# Reshaping a minibinder against the deoxyguanosine triphospho-hydrolase inhibitor

The minibinder covered the edge and one face of a β-sheet on the deoxyguanosine triphospho-hydrolase inhibitor, along with a short loop and part of a helix. This surface mixed exposed backbone with aromatic and charged side chains.

Target sequence: MIGRIYSGNLNDYKDAVARLQEDHDVTVKVESFSYENPAKMCRSSGEVLRVFTRSGHPVASRTFEHSDSDVQINAQTAWLRRVHSDLKHWK

Starting binder sequence: GTFRVDGETSDDGVRIVAQDLSDSVRRVEARREGNIVRLMLIYRDGRRSIHEVEARSPRTARLRFEFADPDAEPLLFPPFPPAPVAQ

The two are predicted to dock like this:
Amino acid sequence: MIGRIYSGNLNDYKDAVARLQEDHDVTVKVESFSYENPAKMCRSSGEVLRVFTRSGHPVASRTFEHSDSDVQINAQTAWLRRVHSDLKHWK
Amino acid sequence: GTFRVDGETSDDGVRIVAQDLSDSVRRVEARREGNIVRLMLIYRDGRRSIHEVEARSPRTARLRFEFADPDAEPLLFPPFPPAPVAQ
């Protein structure tokens, strides 16, 4: 069960990406990261979401450290919706 | 080319401790909101970009952000969550 995203949360995420890209003519990209904490054995890992204009100019980015899959995807969705709202007011 | 901003975090803040900015960047602002360090780049042409990183333990750390130079090459760039440095 853990690690399985229910279709509702994934659909909300996909919709947030699509709306942002379509409404504001931007591209959302996702990259994974992982690095070792030198002060401890623990690893830090997660994803970086980046938003660019069609021409490649940066708009926004944010790291999302690894957490429970539902918590992480909901946080990413909320962030994407915030970026969408921010861009609506900048037009 | 790239440009760079170094920030020093604490429990309640962040300050910029070093920067080597592109001619296309007018200034950089840094702010900490809870566990999020937020960097705003203000470009000479009036555009802005916002970059956020989750701050993790230890509570005092130096973070390095590297960016592609937008004037030379409007390329995609990641803000790195750099490894923490000792105080």

The binder's fifth strand extended the sheet, with Ile50 and Glu52 making backbone hydrogen bonds to target Val59, Ser61 and Thr63. Below, residues belong to the binder unless labelled as the target's. Each variant was built on, and compared with, the best design so far, called the working design.

All structures and binding changes were computed, and none was confirmed by measurement.

## 1. Glu54 and Phe77

Arginine in place of Glu54, with leucine in place of Phe77, was predicted to impair binding. Glu54, on the fifth strand, had only grazed target Thr63 and Glu65, and the loop residue Phe77 had brushed target Arg50. The variant could not be placed reliably on the target, and such light contacts did not explain the loss.

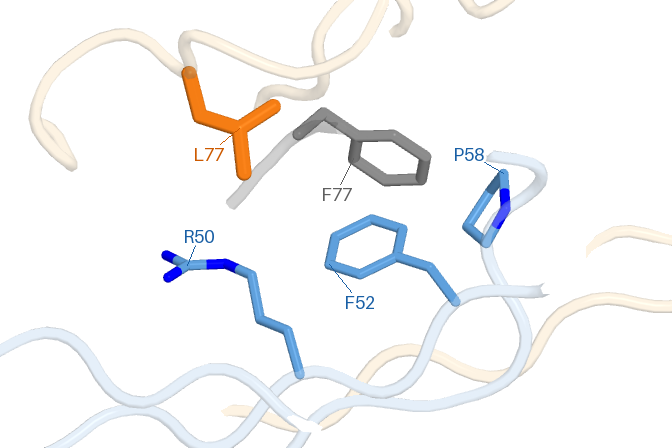
Leucine in place of Phe77, overlaid on the earlier pose near target Arg50, Phe52 and Pro58, with the old side chain gray, the new one orange and target residues blue. In every panel, a dashed line is a polar contact in that particular model; the description keeps to bonds found in a majority of the models.

## 2. Arg47, Ser49 and Arg56

Against the working design, leucine in place of Arg47 and tyrosines in place of Ser49 and Arg56 sharply lowered predicted affinity. Arg47 had rested on target His57, Ser49 had fitted against target Pro58 and Val59, and Arg56 had formed a salt bridge with target Glu65. No dependable pose emerged. Crowding at position 49 and the missing charge at 56 were both plausible causes.

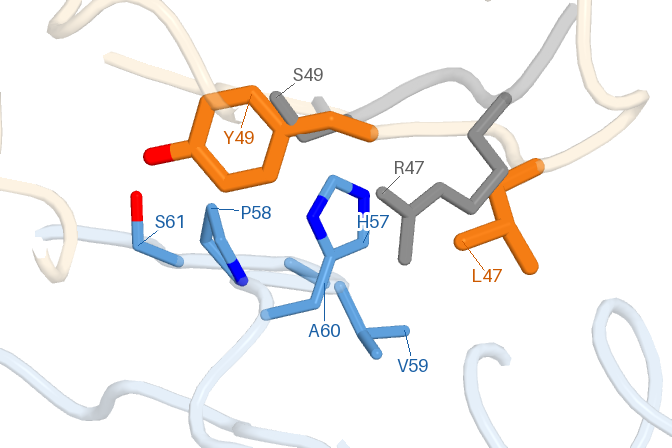
Tyrosine in place of Ser49 and leucine in place of Arg47, beside target His57 through Ser61.

## 3. Ile50, Arg56 and Ala83

The variant with glutamate in place of Ile50, asparagine in place of Arg56 and isoleucine in place of Ala83 was modelled to bind far less tightly. Its placement was uncertain. Ala83 had merely skimmed target Tyr35, so suspicion fell more on the other swaps: one put a charge at a hydrophobic position in the paired strand, and the other removed the charged partner of target Glu65.

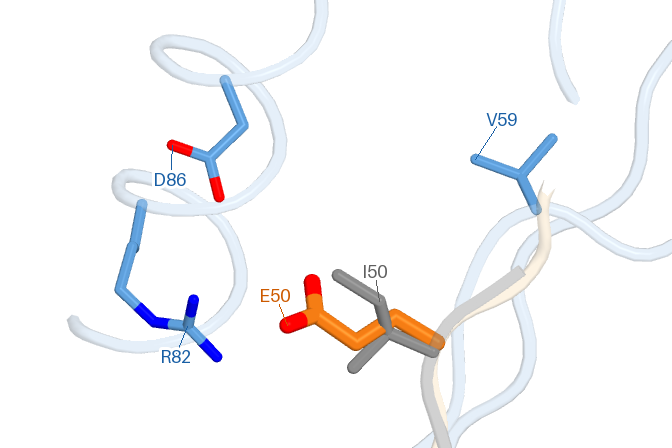
Glutamate in place of Ile50, with target Val59, Arg82 and Asp86.

## 4. Ser49 and Pro81

Once proline stood in place of Ser49 and glutamate in place of Pro81, the predicted interaction was severely undermined. Pro81 had lain against the ring of target Phe33, a poor setting for a charge. At position 49, proline's restricted backbone and missing amide hydrogen may have distorted the pairing strand. Without a trustworthy pose, both explanations remained inferences.

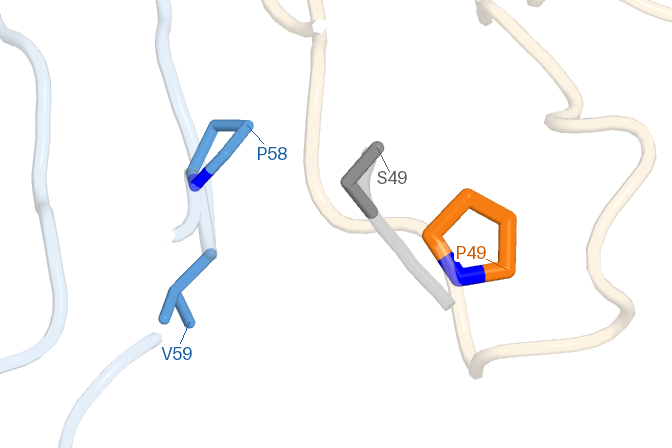
Proline in place of Ser49, beside target Pro58 and Val59.

## 5. Arg47, Ile50 and Arg56

Serine in place of Arg47, valine in place of Ile50 and threonine in place of Arg56 greatly impaired computed binding. No convincing complex formed. Valine generally suits strands, so the likelier cost was shortening the arginines that had reached target His57 and Glu65 at opposite ends of the paired segment.

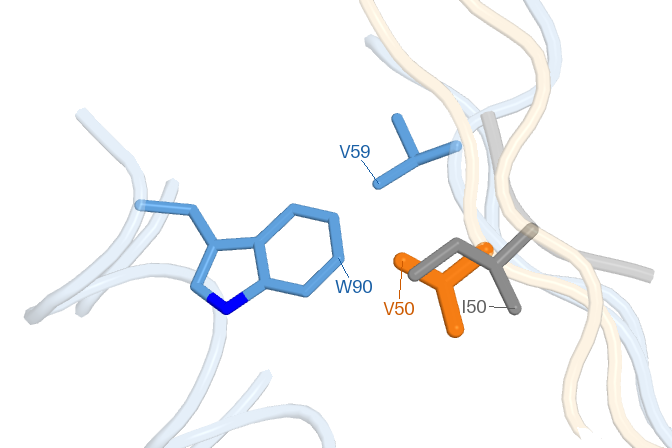
Valine in place of Ile50, with target Val59 and Trp90.

## 6. Pro78

With the working design as the baseline, lysine in place of Pro78 raised predicted affinity. The loop proline had pressed against target Arg50, whereas lysine hardly met it, so the contacts did not explain the gain. A freer backbone or attraction to nearby target Glu31 may have helped. The swap was carried forward.

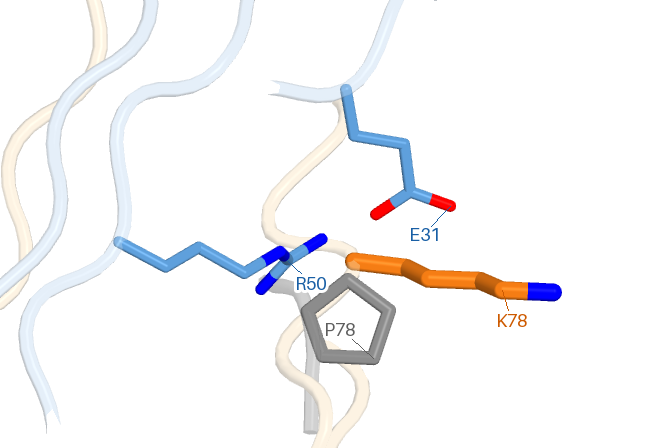
Lysine in place of Pro78, near target Glu31 and Arg50.

## 7. Arg4, Pro70 and Ala72

The variant with tyrosine in place of Arg4, lysine in place of Pro70 and glycine in place of Ala72 was predicted to bind more tightly. None of these positions touched the target steadily, before or after. Elsewhere, Phe77 settled against target Ser61, while Val53 and Glu54 lost contacts with target Thr63. The benefit was presumably indirect and could not be assigned to one swap. All three were kept.

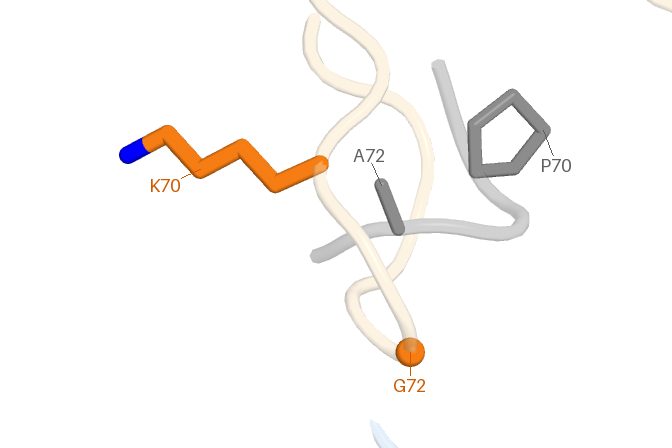
Lysine in place of Pro70 and glycine in place of Ala72, with the old binder overlaid on the new pose and no target residue close enough to draw.

## 8. Ile50 and Pro74

With valine in place of Ile50 and glycine in place of Pro74, the modelled interaction was essentially preserved. Valine kept the backbone hydrogen bonds to target Val59 and Ser61 but lost isoleucine's contact with target Trp90. Glycine gave up a contact with target Gly56, while Val53 regained target Thr63. Strand pairing thus seemed to tolerate a smaller branched side chain. Neither swap was adopted.

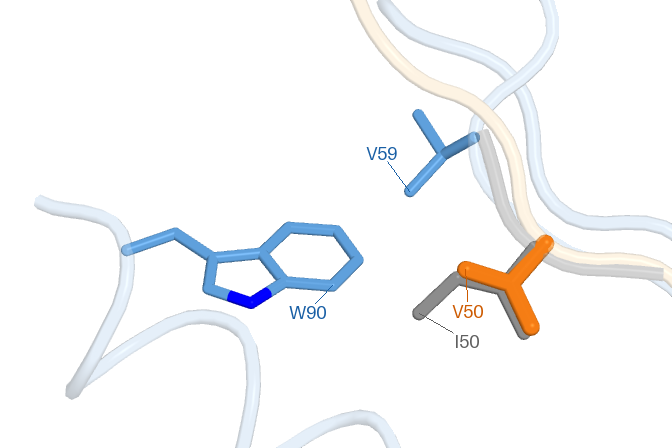
Valine in place of Ile50, beside target Val59 and Trp90.

## 9. Pro74 and Phe77

Alanine in place of Pro74, with isoleucine in place of Phe77, impaired predicted binding. Phe77 had made a backbone hydrogen bond to target Arg50 and leaned on target Ser61, and isoleucine did neither. Position 74 traded its contact with target Gly56 for a faint one with target Pro58. The binder shifted, bringing Glu73 against target His57 and Pro58, which apparently did not compensate.

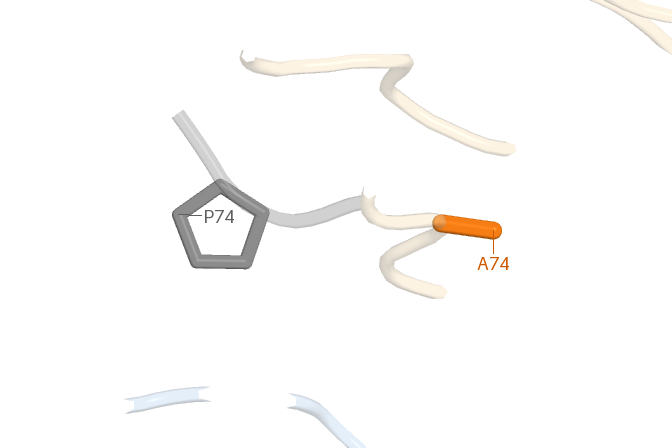
Alanine in place of Pro74, with the old binder overlaid on the new pose and no target residue close enough to draw.

## 10. Ser49, Ile50 and Pro74

Relative to the working design, proline in place of Ser49, valine in place of Ile50 and glycine in place of Pro74 lowered computed affinity steeply. No reliable pose was found. The last two swaps had been tolerated together in variant 8, which singled out the proline. It probably disrupted the strand where serine had nestled against target Pro58 and Val59.

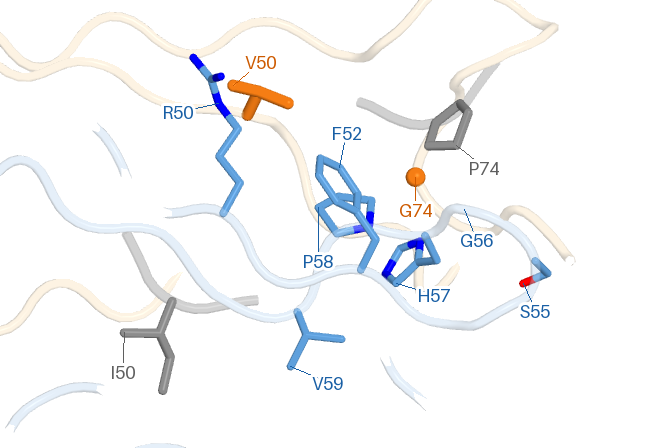
Valine in place of Ile50 and glycine in place of Pro74, overlaid on the earlier pose near target Arg50, Phe52 and Ser55 through Val59.

## 11. Leu75 and Pro82

The variant with phenylalanines in place of Leu75 and Pro82 was expected to bind about as tightly as the working design. Leu75 had sat against target Pro58, and Pro82 against target Tyr35. The new rings only brushed target Phe52 and target Asn37 through Ala39, respectively, although Pro79 picked up target Thr63. Larger side chains had not fitted more closely, and neither was kept.

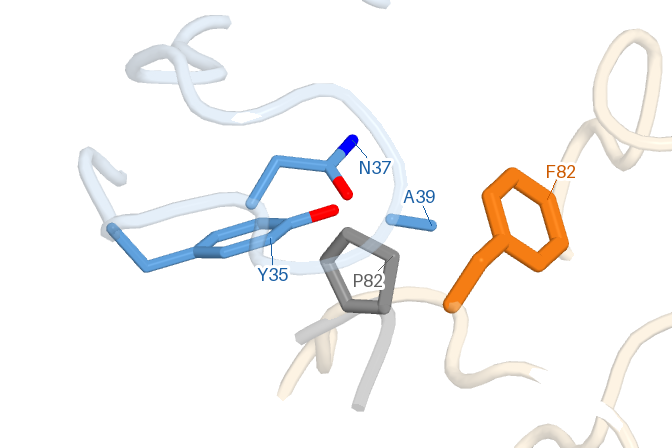
Phenylalanine in place of Pro82, with target Tyr35, Asn37 and Ala39.

## 12. Val53, Pro74 and Phe77

Once alanines stood in place of Val53 and Pro74, and isoleucine in place of Phe77, the computed interaction was weakened. Position 53 stayed marginal. As in variant 9, position 74 left target Gly56, and position 77 lost its hydrogen bond to target Arg50 and its contact with target Ser61. Ser49 also parted from target Pro58. New contacts from Arg56 to target Glu65 and from Glu73 to target His57 seemed insufficient to offset this.

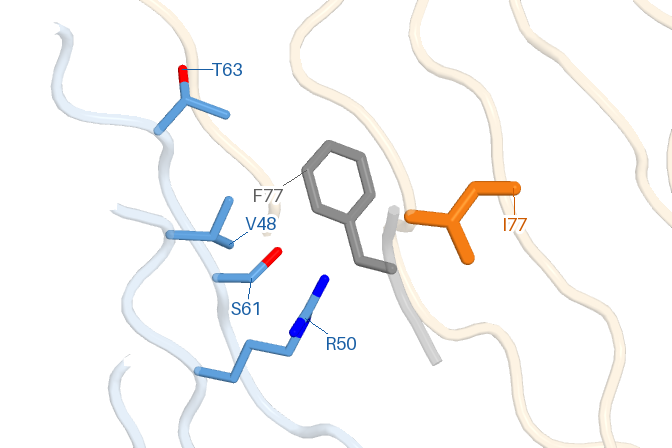
Isoleucine in place of Phe77, with target Val48, Arg50, Ser61 and Thr63.

## 13. Leu75 and Phe77

Glutamate in place of Leu75, with lysine in place of Phe77, improved predicted binding. Where leucine had touched target Pro58, glutamate reached from the seventh strand to lie along target Phe52 and Arg50, forming a salt bridge with the arginine. Lys77 scarcely met the target, but Leu76 took over the backbone hydrogen bond to target Arg50 and the contact with target Ser61.

That handover and the new charge pair may explain why Phe77 was dispensable here, unlike in variants 9 and 12. Both swaps joined the working design.

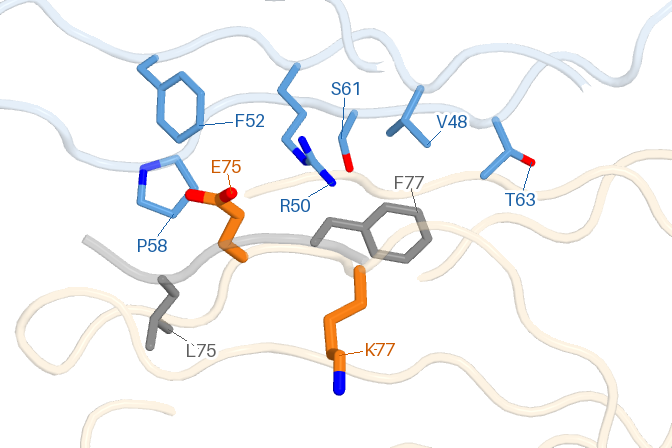
Glutamate in place of Leu75 and lysine in place of Phe77, with target residues including Arg50, Phe52, Pro58 and Ser61.

## 14. Tyr43, Arg47 and Pro74

Compared with the working design, tryptophan in place of Tyr43, threonine in place of Arg47 and tyrosine in place of Pro74 greatly lowered modelled affinity. Tyr43 and Pro74 had both skimmed target Pro58, while Arg47 had lain on target His57. Bigger rings may have crowded this target loop, or threonine may have been too short, but the pose was too uncertain to tell.

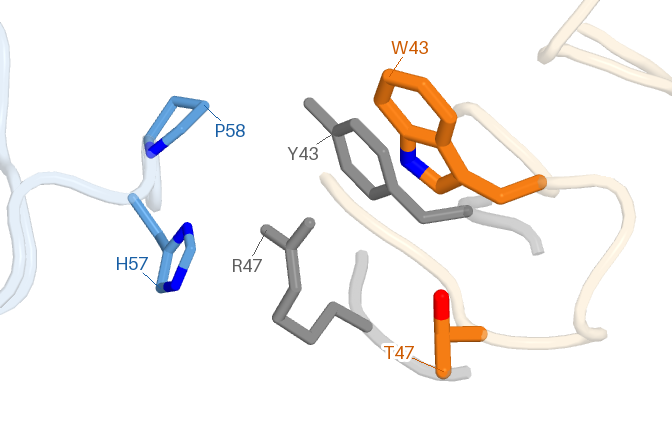
Threonine in place of Arg47 and tryptophan in place of Tyr43, overlaid on the earlier pose beside target His57 and Pro58.

## 15. Ser49 and Lys78

The variant with proline in place of Ser49 and arginine in place of Lys78 was predicted to bind much less tightly. By now, Lys78 in the working design lay against target Phe33 and formed a salt bridge with target Glu31. The variant had no credible pose, but since arginine conserved the charge, proline in the strand was again the likelier cause.

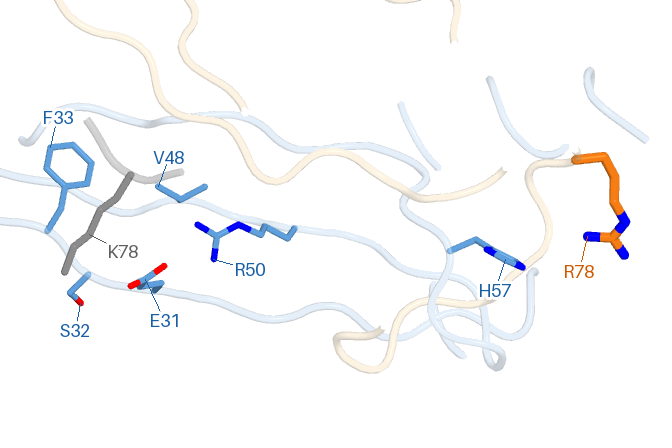
Arginine in place of Lys78, overlaid on the earlier pose with target residues including Glu31, Phe33 and Arg50.

## 16. Glu73

With aspartate in place of Glu73, the predicted interaction stayed about the same. Glutamate had rested on target His57 and Pro58. The shorter acid kept the proline contact and hydrogen-bonded to the histidine instead, apparently an even trade. The working design was left unchanged.

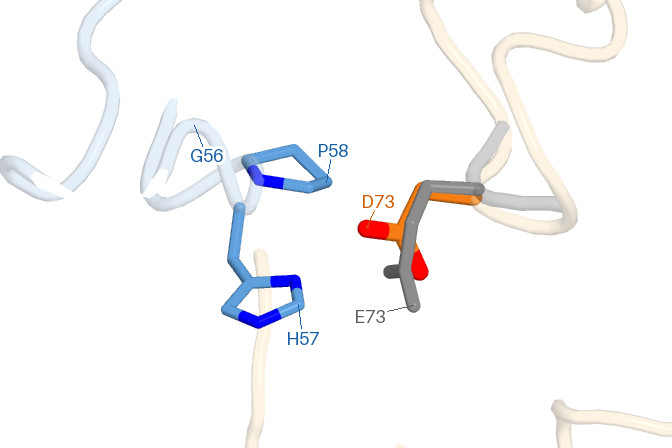
Aspartate in place of Glu73, beside target Gly56, His57 and Pro58.

## 17. Glu75, Lys78 and Pro79

Isoleucine in place of Glu75, glutamine in place of Lys78 and tryptophan in place of Pro79 impaired computed binding. The salt bridges to target Arg50 and Glu31 both vanished. Pro79 had fitted against target Phe33, Tyr35 and Thr63, but tryptophan found no lasting contact, and Leu76 slipped off target Ser61. Lost charge pairing and poorer shape fit could both have contributed.

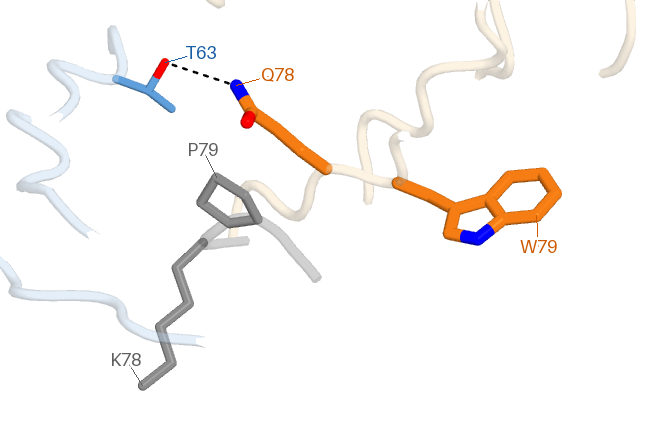
Tryptophan in place of Pro79 and glutamine in place of Lys78, with target Thr63 and the old binder overlaid on the new pose.

## 18. Ala18, Arg32 and Glu73

Against the working design, arginine in place of Ala18, lysine in place of Arg32 and glycine in place of Glu73 raised predicted affinity. Positions 18 and 32 had no steady target contact in either form. Gly73 left target His57 and only grazed target Pro58, but neighbouring Gly72 gained a backbone hydrogen bond to that histidine. Added flexibility may have allowed this, although no swap was tested alone. All three were kept.

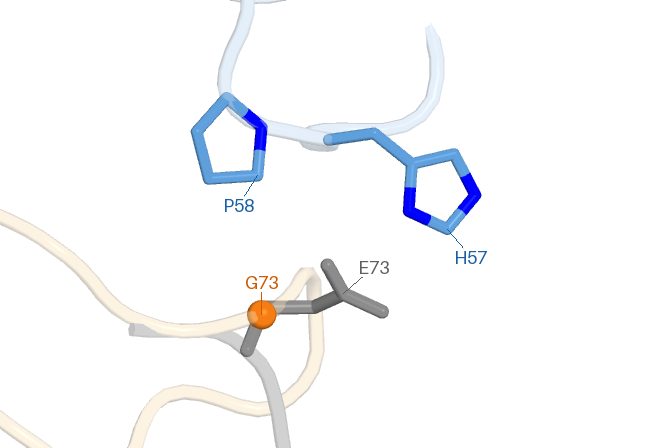
Glycine in place of Glu73, beside target His57 and Pro58.

## The resulting design

Variant 18 was the best design overall, with far better predicted binding than the start. It combined its own swaps with those of variants 6, 7 and 13.

Final binder sequence: GTFYVDGETSDDGVRIVRQDLSDSVRRVEARKEGNIVRLMLIYRDGRRSIHEVEARSPRTARLRFEFADKDGGPELKKPFPPAPVAQ

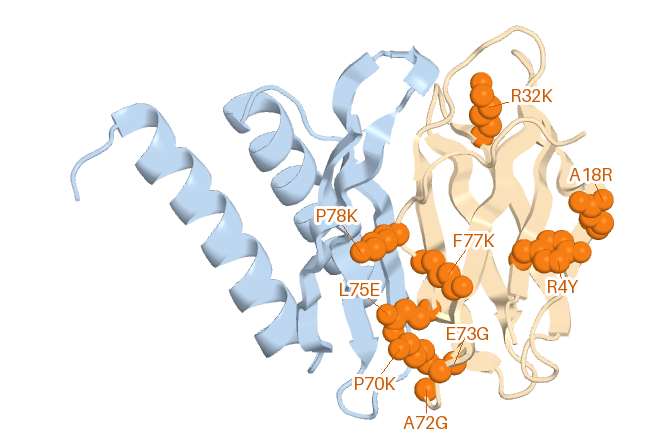
The whole final complex, with the target pale blue, the binder pale orange and side chains that differ from the start as orange spheres.

## What this target wants from a binder

The predictions favored an intact strand paired with target Val59 through Thr63. That meant a small residue such as serine at 49, isoleucine or valine at 50, and, as far as combined swaps could show, flanking arginines at 47 and 56 for target His57 and Glu65. His51 hydrogen-bonded to target Ser61, and Glu52 engaged target Arg62 and Trp79, though neither was varied.

Across the sheet's face, they favored complementary charges, with glutamate at 75 for target Arg50 and lysine at 78 for target Glu31, alongside compact prolines at 79 and 81 against target Phe33 and Tyr35. The backbones of Gly72 and Leu76 added hydrogen bonds to target His57 and Arg50.

The clearest thing to avoid was proline at 49. The predictions also disfavored combinations that removed the flanking arginines, added bulky rings around target Pro58, neutralized positions 75 and 78, or replaced Phe77 without another residue taking over its contacts.